# Side-chain swaps in a minibinder against a putative plasmid stabilization protein

The target is a putative plasmid stabilization protein from Nostocales.

Target sequence: MWKVEYTKKFLKELADLPQDVQARIEPIVFQELESENPFDLGYLQKMKGYDDKYKIRVGDYRIGISIDKETQTLICQRVAHRKDIYRTFP

Starting binder sequence: QTRREKLKEERARVQREFDRFVVNMPKKIETFKGMGVGKKPTRMMENREPRIKAIFKRKLADLDRQIAQ

Modelled complex:
Amino acid sequence: MWKVEYTKKFLKELADLPQDVQARIEPIVFQELESENPFDLGYLQKMKGYDDKYKIRVGDYRIGISIDKETQTLICQRVAHRKDIYRTFP
Amino acid sequence: QTRREKLKEERARVQREFDRFVVNMPKKIETFKGMGVGKKPTRMMENREPRIKAIFKRKLADLDRQIAQ
Repeated sequence: MWKVEYTKKFLKELADLPQDVQARIEPIVFQELESENPFDLGYLQKMKGYDDKYKIRVGDYRIGISIDKETQTLICQRVAHRKDIYRTFP
Repeated sequence: QTRREKLKEERARVQREFDRFVVNMPKKIETFKGMGVGKKPTRMMENREPRIKAIFKRKLADLDRQIAQ
């Protein structure tokens, strides 16, 4: 069973997104990712050049996720518009 | 494997996800309060918890109706 953790930055960024975007992202990050194999859900796209960095696309927004395989933990690091997120993530 | 058996397996999966959410979400909210994320993210989480619970309850009710057919 994979755990999901959230950074302070992620939570603040999520709360500042448009409400309709929040409503689309929240079930994914607070419910669906906590599964036996979140990589089978089809949401996680591995970032080229990184073994431990993934993204999730939701419309024009991106969720930056890192993993800790030793603890089986997904860490929601950042969320922002696709034009902004790659300035800070990975 | 029959249609009814597949539906019962899906229902069990959704029920386990719901049970996990019910236990874990309040703990996550308390952890976030301890992190000092501020009132806006905390309120967002507290408002979303009952909405996600309602989504789970609707999914389970829909599956129960399908199983009864």

All structures and binding effects here are computed estimates, which only experiments could confirm.

## 1. G36→L

Problem: The starting binder has no reliably predicted position on the target, so its contacts are unknown. What does G36→L do in its loop?

Solution: The swap is computed to be unfavorable and is dropped. The binder's placement stays uncertain, so contacts cannot explain why.

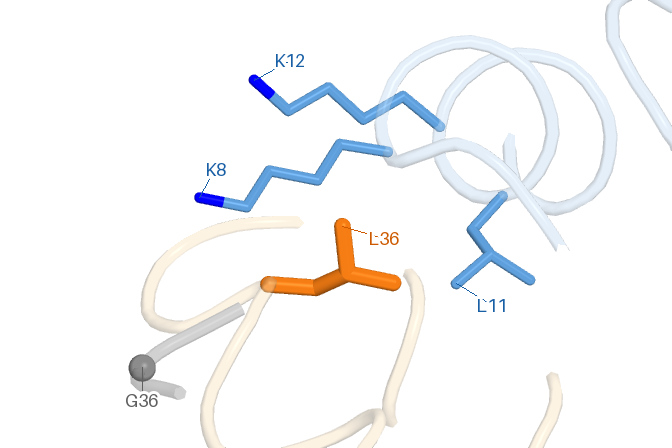
G36→L near target K8, L11 and K12, with the old residue gray, the new one orange and target residues blue. Dashes in these pictures mark polar contacts in a single prediction; the discussion ignores those that don't recur across predictions.

## 2. R20→L

Problem: Binder R20, in helix 1, also has no known partner. Does removing its charge with R20→L matter?

Solution: The computed effect is neutral, and the binding position remains unresolved. Arginine stays.

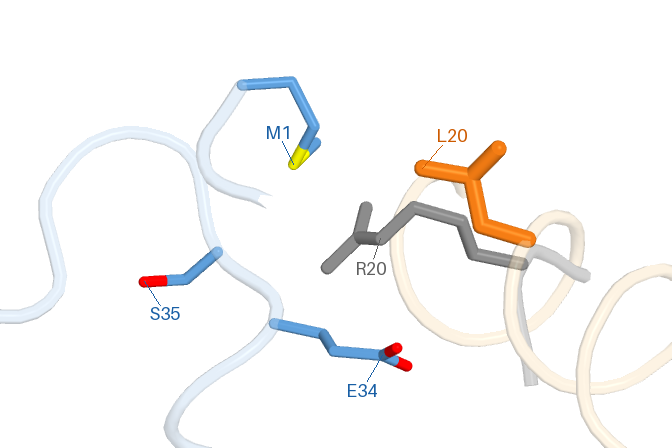
R20→L near target M1, E34 and S35.

## 3. V37→E

Problem: With contacts still unknown, how does V37→E fare in the binder's loop?

Solution: Glutamate is computed to be unfavorable, so valine stays. There is no dependable structure to suggest a cause.

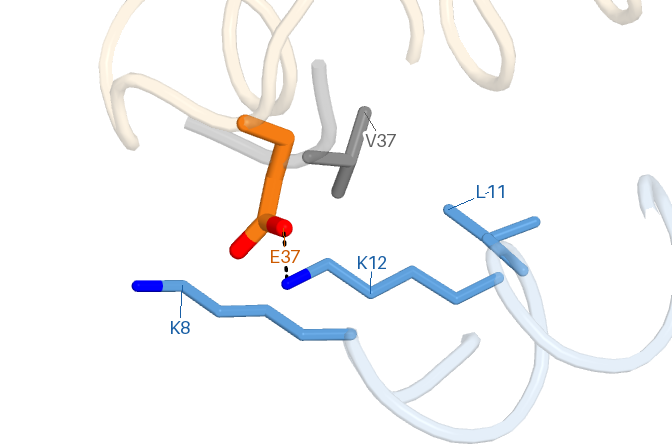
V37→E near target K8, L11 and K12.

## 4. F21→L

Problem: F21→L shrinks a hydrophobic side chain with no known contacts in binder helix 1. What follows?

Solution: The prediction hardly moves, and the swap is set aside. The binder still lacks a clear placement.

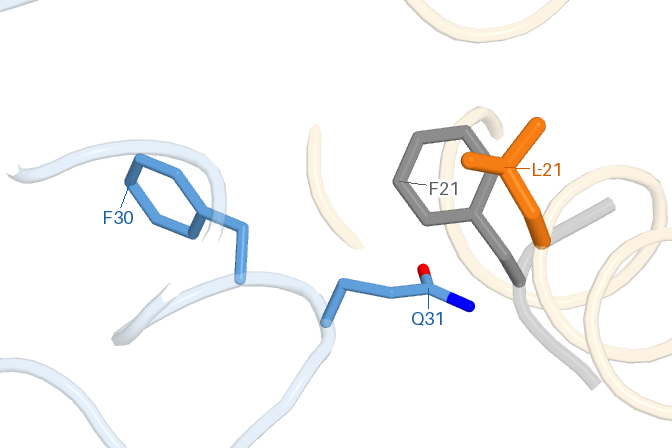
F21→L near target F30 and Q31.

## 5. R48→F

Problem: Binder R48, in helix 2, has no established contacts either. What if R48→F trades its charge for an aromatic ring?

Solution: This is computed to be strongly favorable, giving the best design so far. The binder now has a defined position, with F48 against target E26 and F30. The ring probably anchors it by covering nonpolar surface on that target helix.

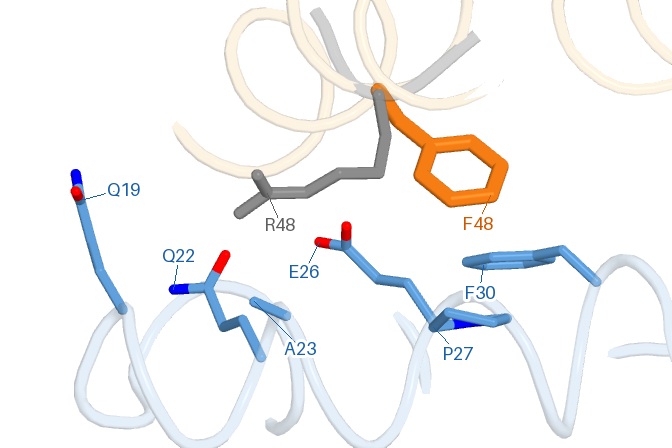
R48→F near target Q19, Q22, A23, E26, P27 and F30.

## 6. V37→E

Problem: With F48 in place, binder loop residue V37 rests against target K8 and L11. What does V37→E do now?

Solution: It is computed to be unfavorable and is dropped. Glutamate forms a salt bridge with target K12, but the valine's packing disappears, as does the backbone hydrogen bond from binder G36 to target K8. The charge pair apparently cannot replace a snug loop.

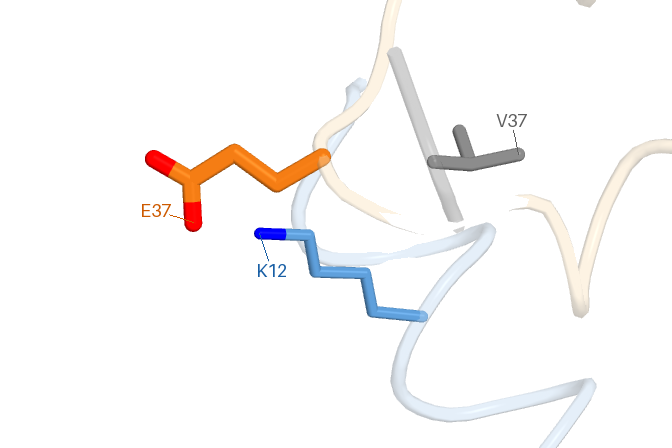
V37→E beside target K12.

## 7. R51→Y

Problem: In binder helix 2, R51 forms a salt bridge with target E26. How does R51→Y compare?

Solution: The variant is computed to be about equal, and arginine stays. Tyrosine finds no lasting contact, which suggests this salt bridge contributes little.

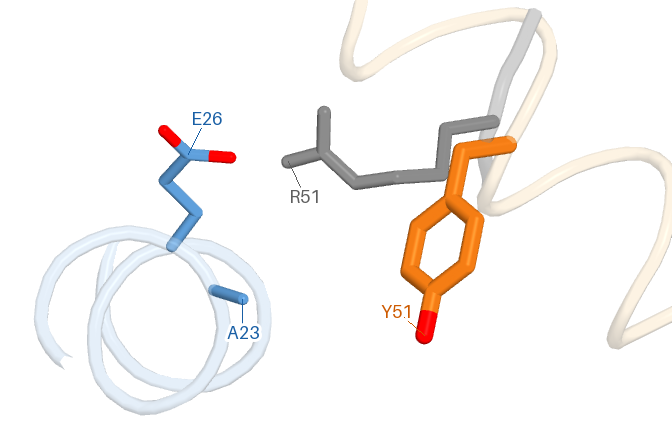
R51→Y near target A23 and E26.

## 8. K28→Y

Problem: K28, in binder helix 1, lies against target Y6 and pairs with target E34. What comes of K28→Y?

Solution: Tyrosine is computed to be strongly unfavorable and is discarded. It still meets target Y6, but the salt bridge goes, along with binder G36's hydrogen bond to target K8. The site seems to need lysine's charge as well as its carbon chain.

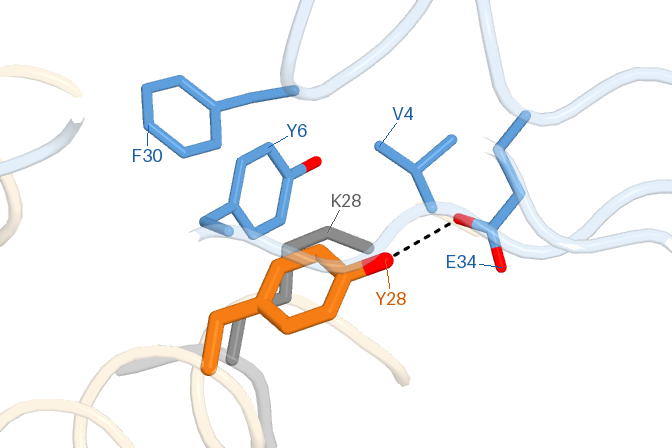
K28→Y near target V4, Y6, F30 and E34.

## 9. N24→Y and F48→R

Problem: Binder N24, in helix 1, has no steady partner, while F48 covers target E26 and F30. What happens with N24→Y and F48→R together?

Solution: The pair is computed to be strongly unfavorable, and neither is kept. Y24 reaches target E26 and P27, R48 only grazes target Q19, and binder F32 leaves target Y6 and F30. Variant 5 points to the missing F48 ring as the likely cause; the tyrosine's own effect is unknown.

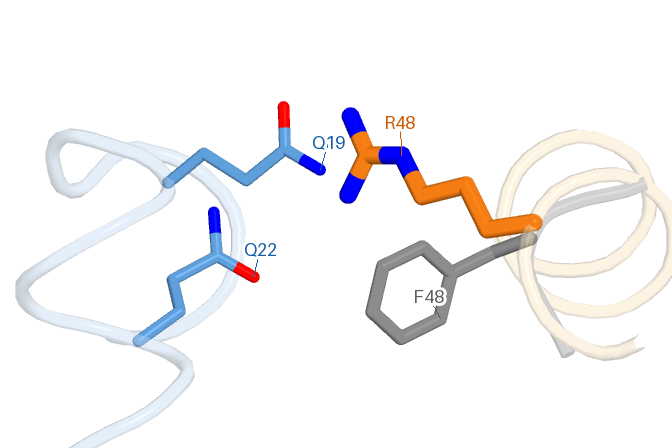
F48→R near target Q19 and Q22.

## 10. M35→H and F48→L

Problem: M35 ends binder helix 1 and touches target T7, K8 and L11; F48 meets target E26 and F30. How do M35→H and F48→L fare?

Solution: Computed to be strongly unfavorable, this variant is dropped. L48 retains both partners, while H35 keeps only target K8, adding a backbone hydrogen bond. The binder's loop loses contacts with target K8 and L11. The looser loop, the smaller leucine or both could be responsible.

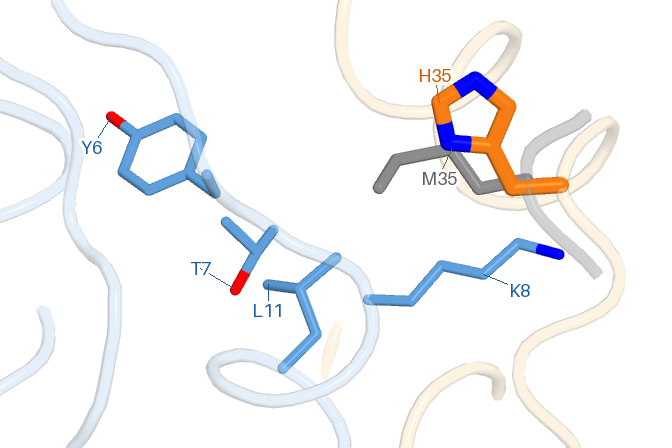
M35→H near target Y6, T7, K8 and L11.

## 11. F48→D

Problem: What if F48→D puts a short acid where the binder's ring meets target E26 and F30?

Solution: The swap is computed to be strongly unfavorable, so phenylalanine stays. Aspartate loses target F30 and sits close to the negative E26. Repulsion and lost packing probably outweigh new contacts elsewhere, such as binder E17's hydrogen bond to target Q31.

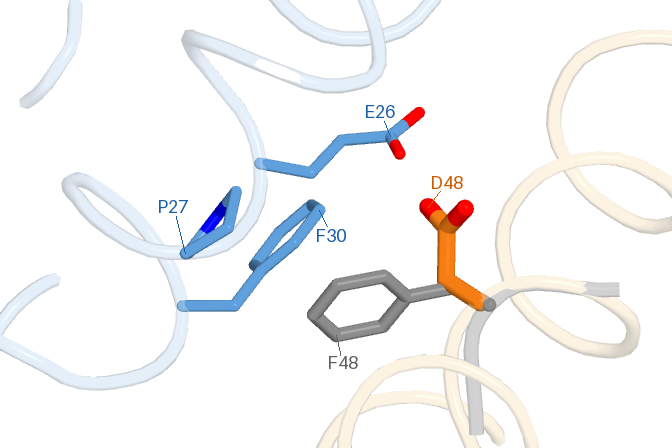
F48→D near target E26, P27 and F30.

## 12. P41→E and I52→G

Problem: In binder helix 2, P41 contacts target L11, K12 and A15, while I52 just brushes target P27 and Q31. What do P41→E and I52→G do?

Solution: Together they are computed to be favorable, and both enter the best design so far. E41 keeps target L11 and K12, and G52 skims target Q31. Binder R13, R16 and E17 gain contacts with the target's S35–E36 loop, while binder F32 and M35 lose some packing. The binder may settle differently, but neither swap can be credited alone.

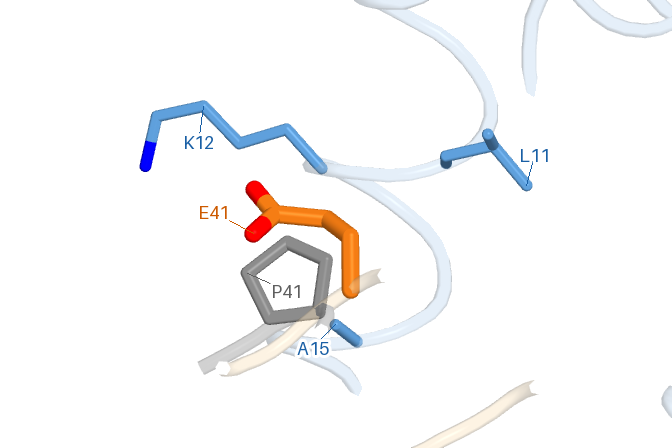
P41→E near target L11, K12 and A15.

## 13. M44→T

Problem: M44, in binder helix 2, reaches target L14, A15 and F30. What is the effect of M44→T?

Solution: Threonine is computed to be strongly unfavorable and is not kept. It touches target E26 instead, and binder M45 loses target L11. It is probably too short and polar to span the hydrophobic patch between the target's helices.

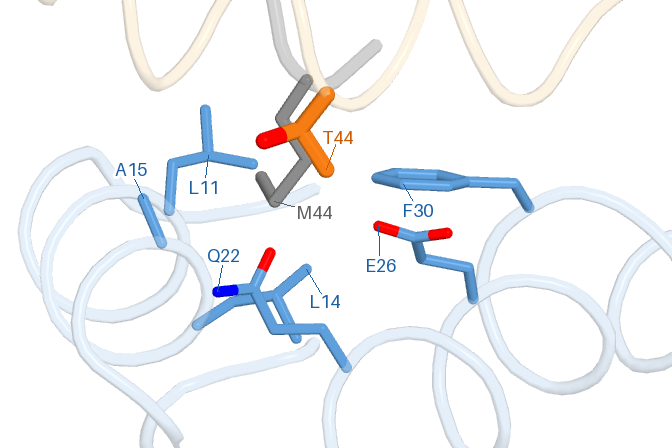
M44→T near target L11, L14, A15, Q22, E26 and F30.

## 14. R16→N and R20→L

Problem: In binder helix 1, R16 forms a salt bridge with target E36, while R20 touches target M1 and hydrogen-bonds to the target backbone at E34. What about R16→N with R20→L?

Solution: The computed result is essentially unchanged, and both arginines stay. L20 still rests on target M1, which N16 scarcely reaches. The lost polar links appear dispensable, perhaps because water can replace them.

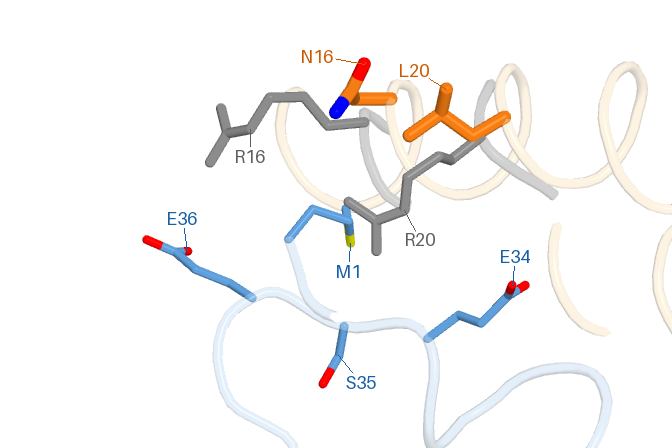
R16→N and R20→L near target M1, E34, S35 and E36.

## 15. K28→M

Problem: Binder K28 now hydrogen-bonds to the target backbone at V4, besides meeting target Y6 and E34. How does the similarly sized K28→M fare?

Solution: It is computed to be unfavorable, so lysine stays. Methionine keeps target Y6 but makes neither the hydrogen bond nor the salt bridge. As with tyrosine, packing alone seems insufficient.

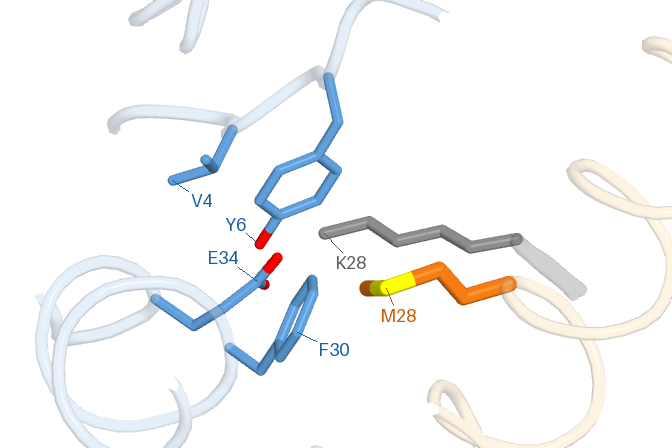
K28→M near target V4, Y6, F30 and E34.

## 16. R16→E and M45→L

Problem: Binder R16 pairs with target E36, and M45, in binder helix 2, lies on target L11 and F30. What follows from R16→E and M45→L?

Solution: The combination is computed to be neutral and is not carried forward. E16 has no stable partner and L45 keeps only target F30. New packing by binder F21, F32 and M35 may offset the losses.

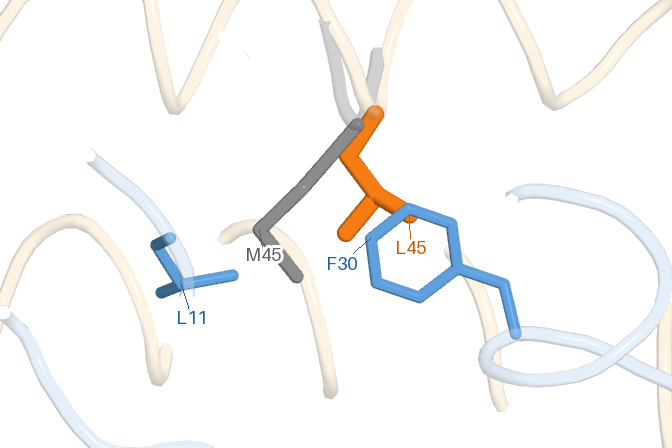
M45→L near target L11 and F30.

## 17. E41→W

Problem: Binder E41 sits against target L11 and K12. What does the added bulk of E41→W do?

Solution: The swap is computed to be unfavorable, and glutamate stays. Tryptophan contacts target L11 and A15, but binder K28 and K40 lose their hydrogen bonds to the target backbone. Despite some new packing elsewhere, the large ring may nudge the binder out of alignment.

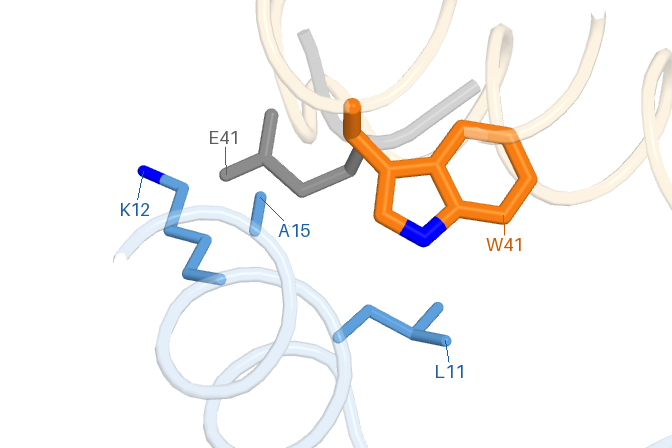
E41→W near target L11, K12 and A15.

## 18. F32→A

Problem: F32, in binder helix 1, leans on target Y6 and L11. What happens when F32→A removes the ring?

Solution: Alanine is computed to be favorable and joins the best design so far. It hardly reaches target L11, but binder K28 gains packing on target E34, and binder G36 replaces M35 in hydrogen-bonding to target K8. Less bulk may let these neighbors settle better.

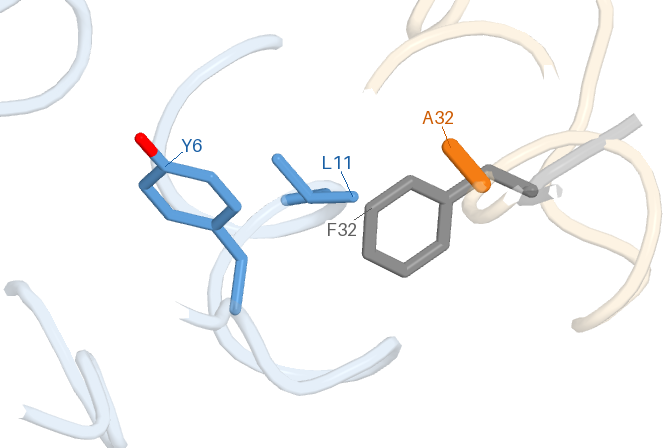
F32→A near target Y6 and L11.

## What the predictions favor

The overall best is variant 18, carrying F32→A, P41→E, R48→F and I52→G. It is computed to be far more favorable than the start, with a confidently predicted interface.

Final binder sequence: QTRREKLKEERARVQREFDRFVVNMPKKIETAKGMGVGKKETRMMENFEPRGKAIFKRKLADLDRQIAQ

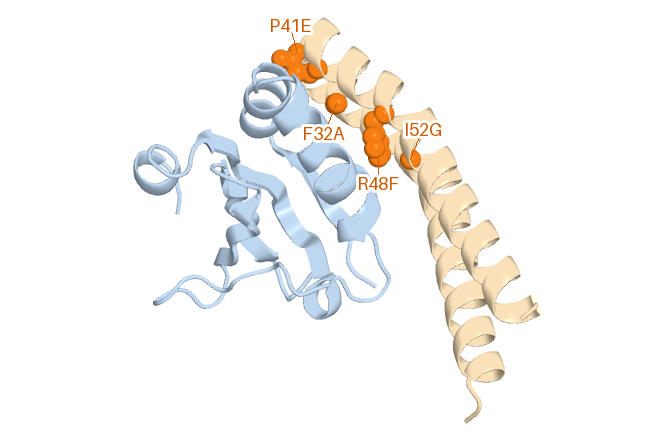
The final complex, with the target pale blue, the binder pale orange and side chains that differ from the start as orange spheres.

The predictions favor a hydrophobic center around target F30: an aromatic ring at binder position 48 and a long nonpolar side chain at 44. Around it, they favor lysine at binder position 28, facing target V4, Y6 and E34, and a G36–V37 binder loop against target K8 and L11. They also prefer a small residue at binder position 32, and E41 with G52, tested only as a pair. Binder positions 16, 20 and 51 appear tolerant.

In the binder, the predictions argue against charge at 48, a short polar residue at 44, losing the positive charge at 28, an acid at 37 and a bulky ring at 41.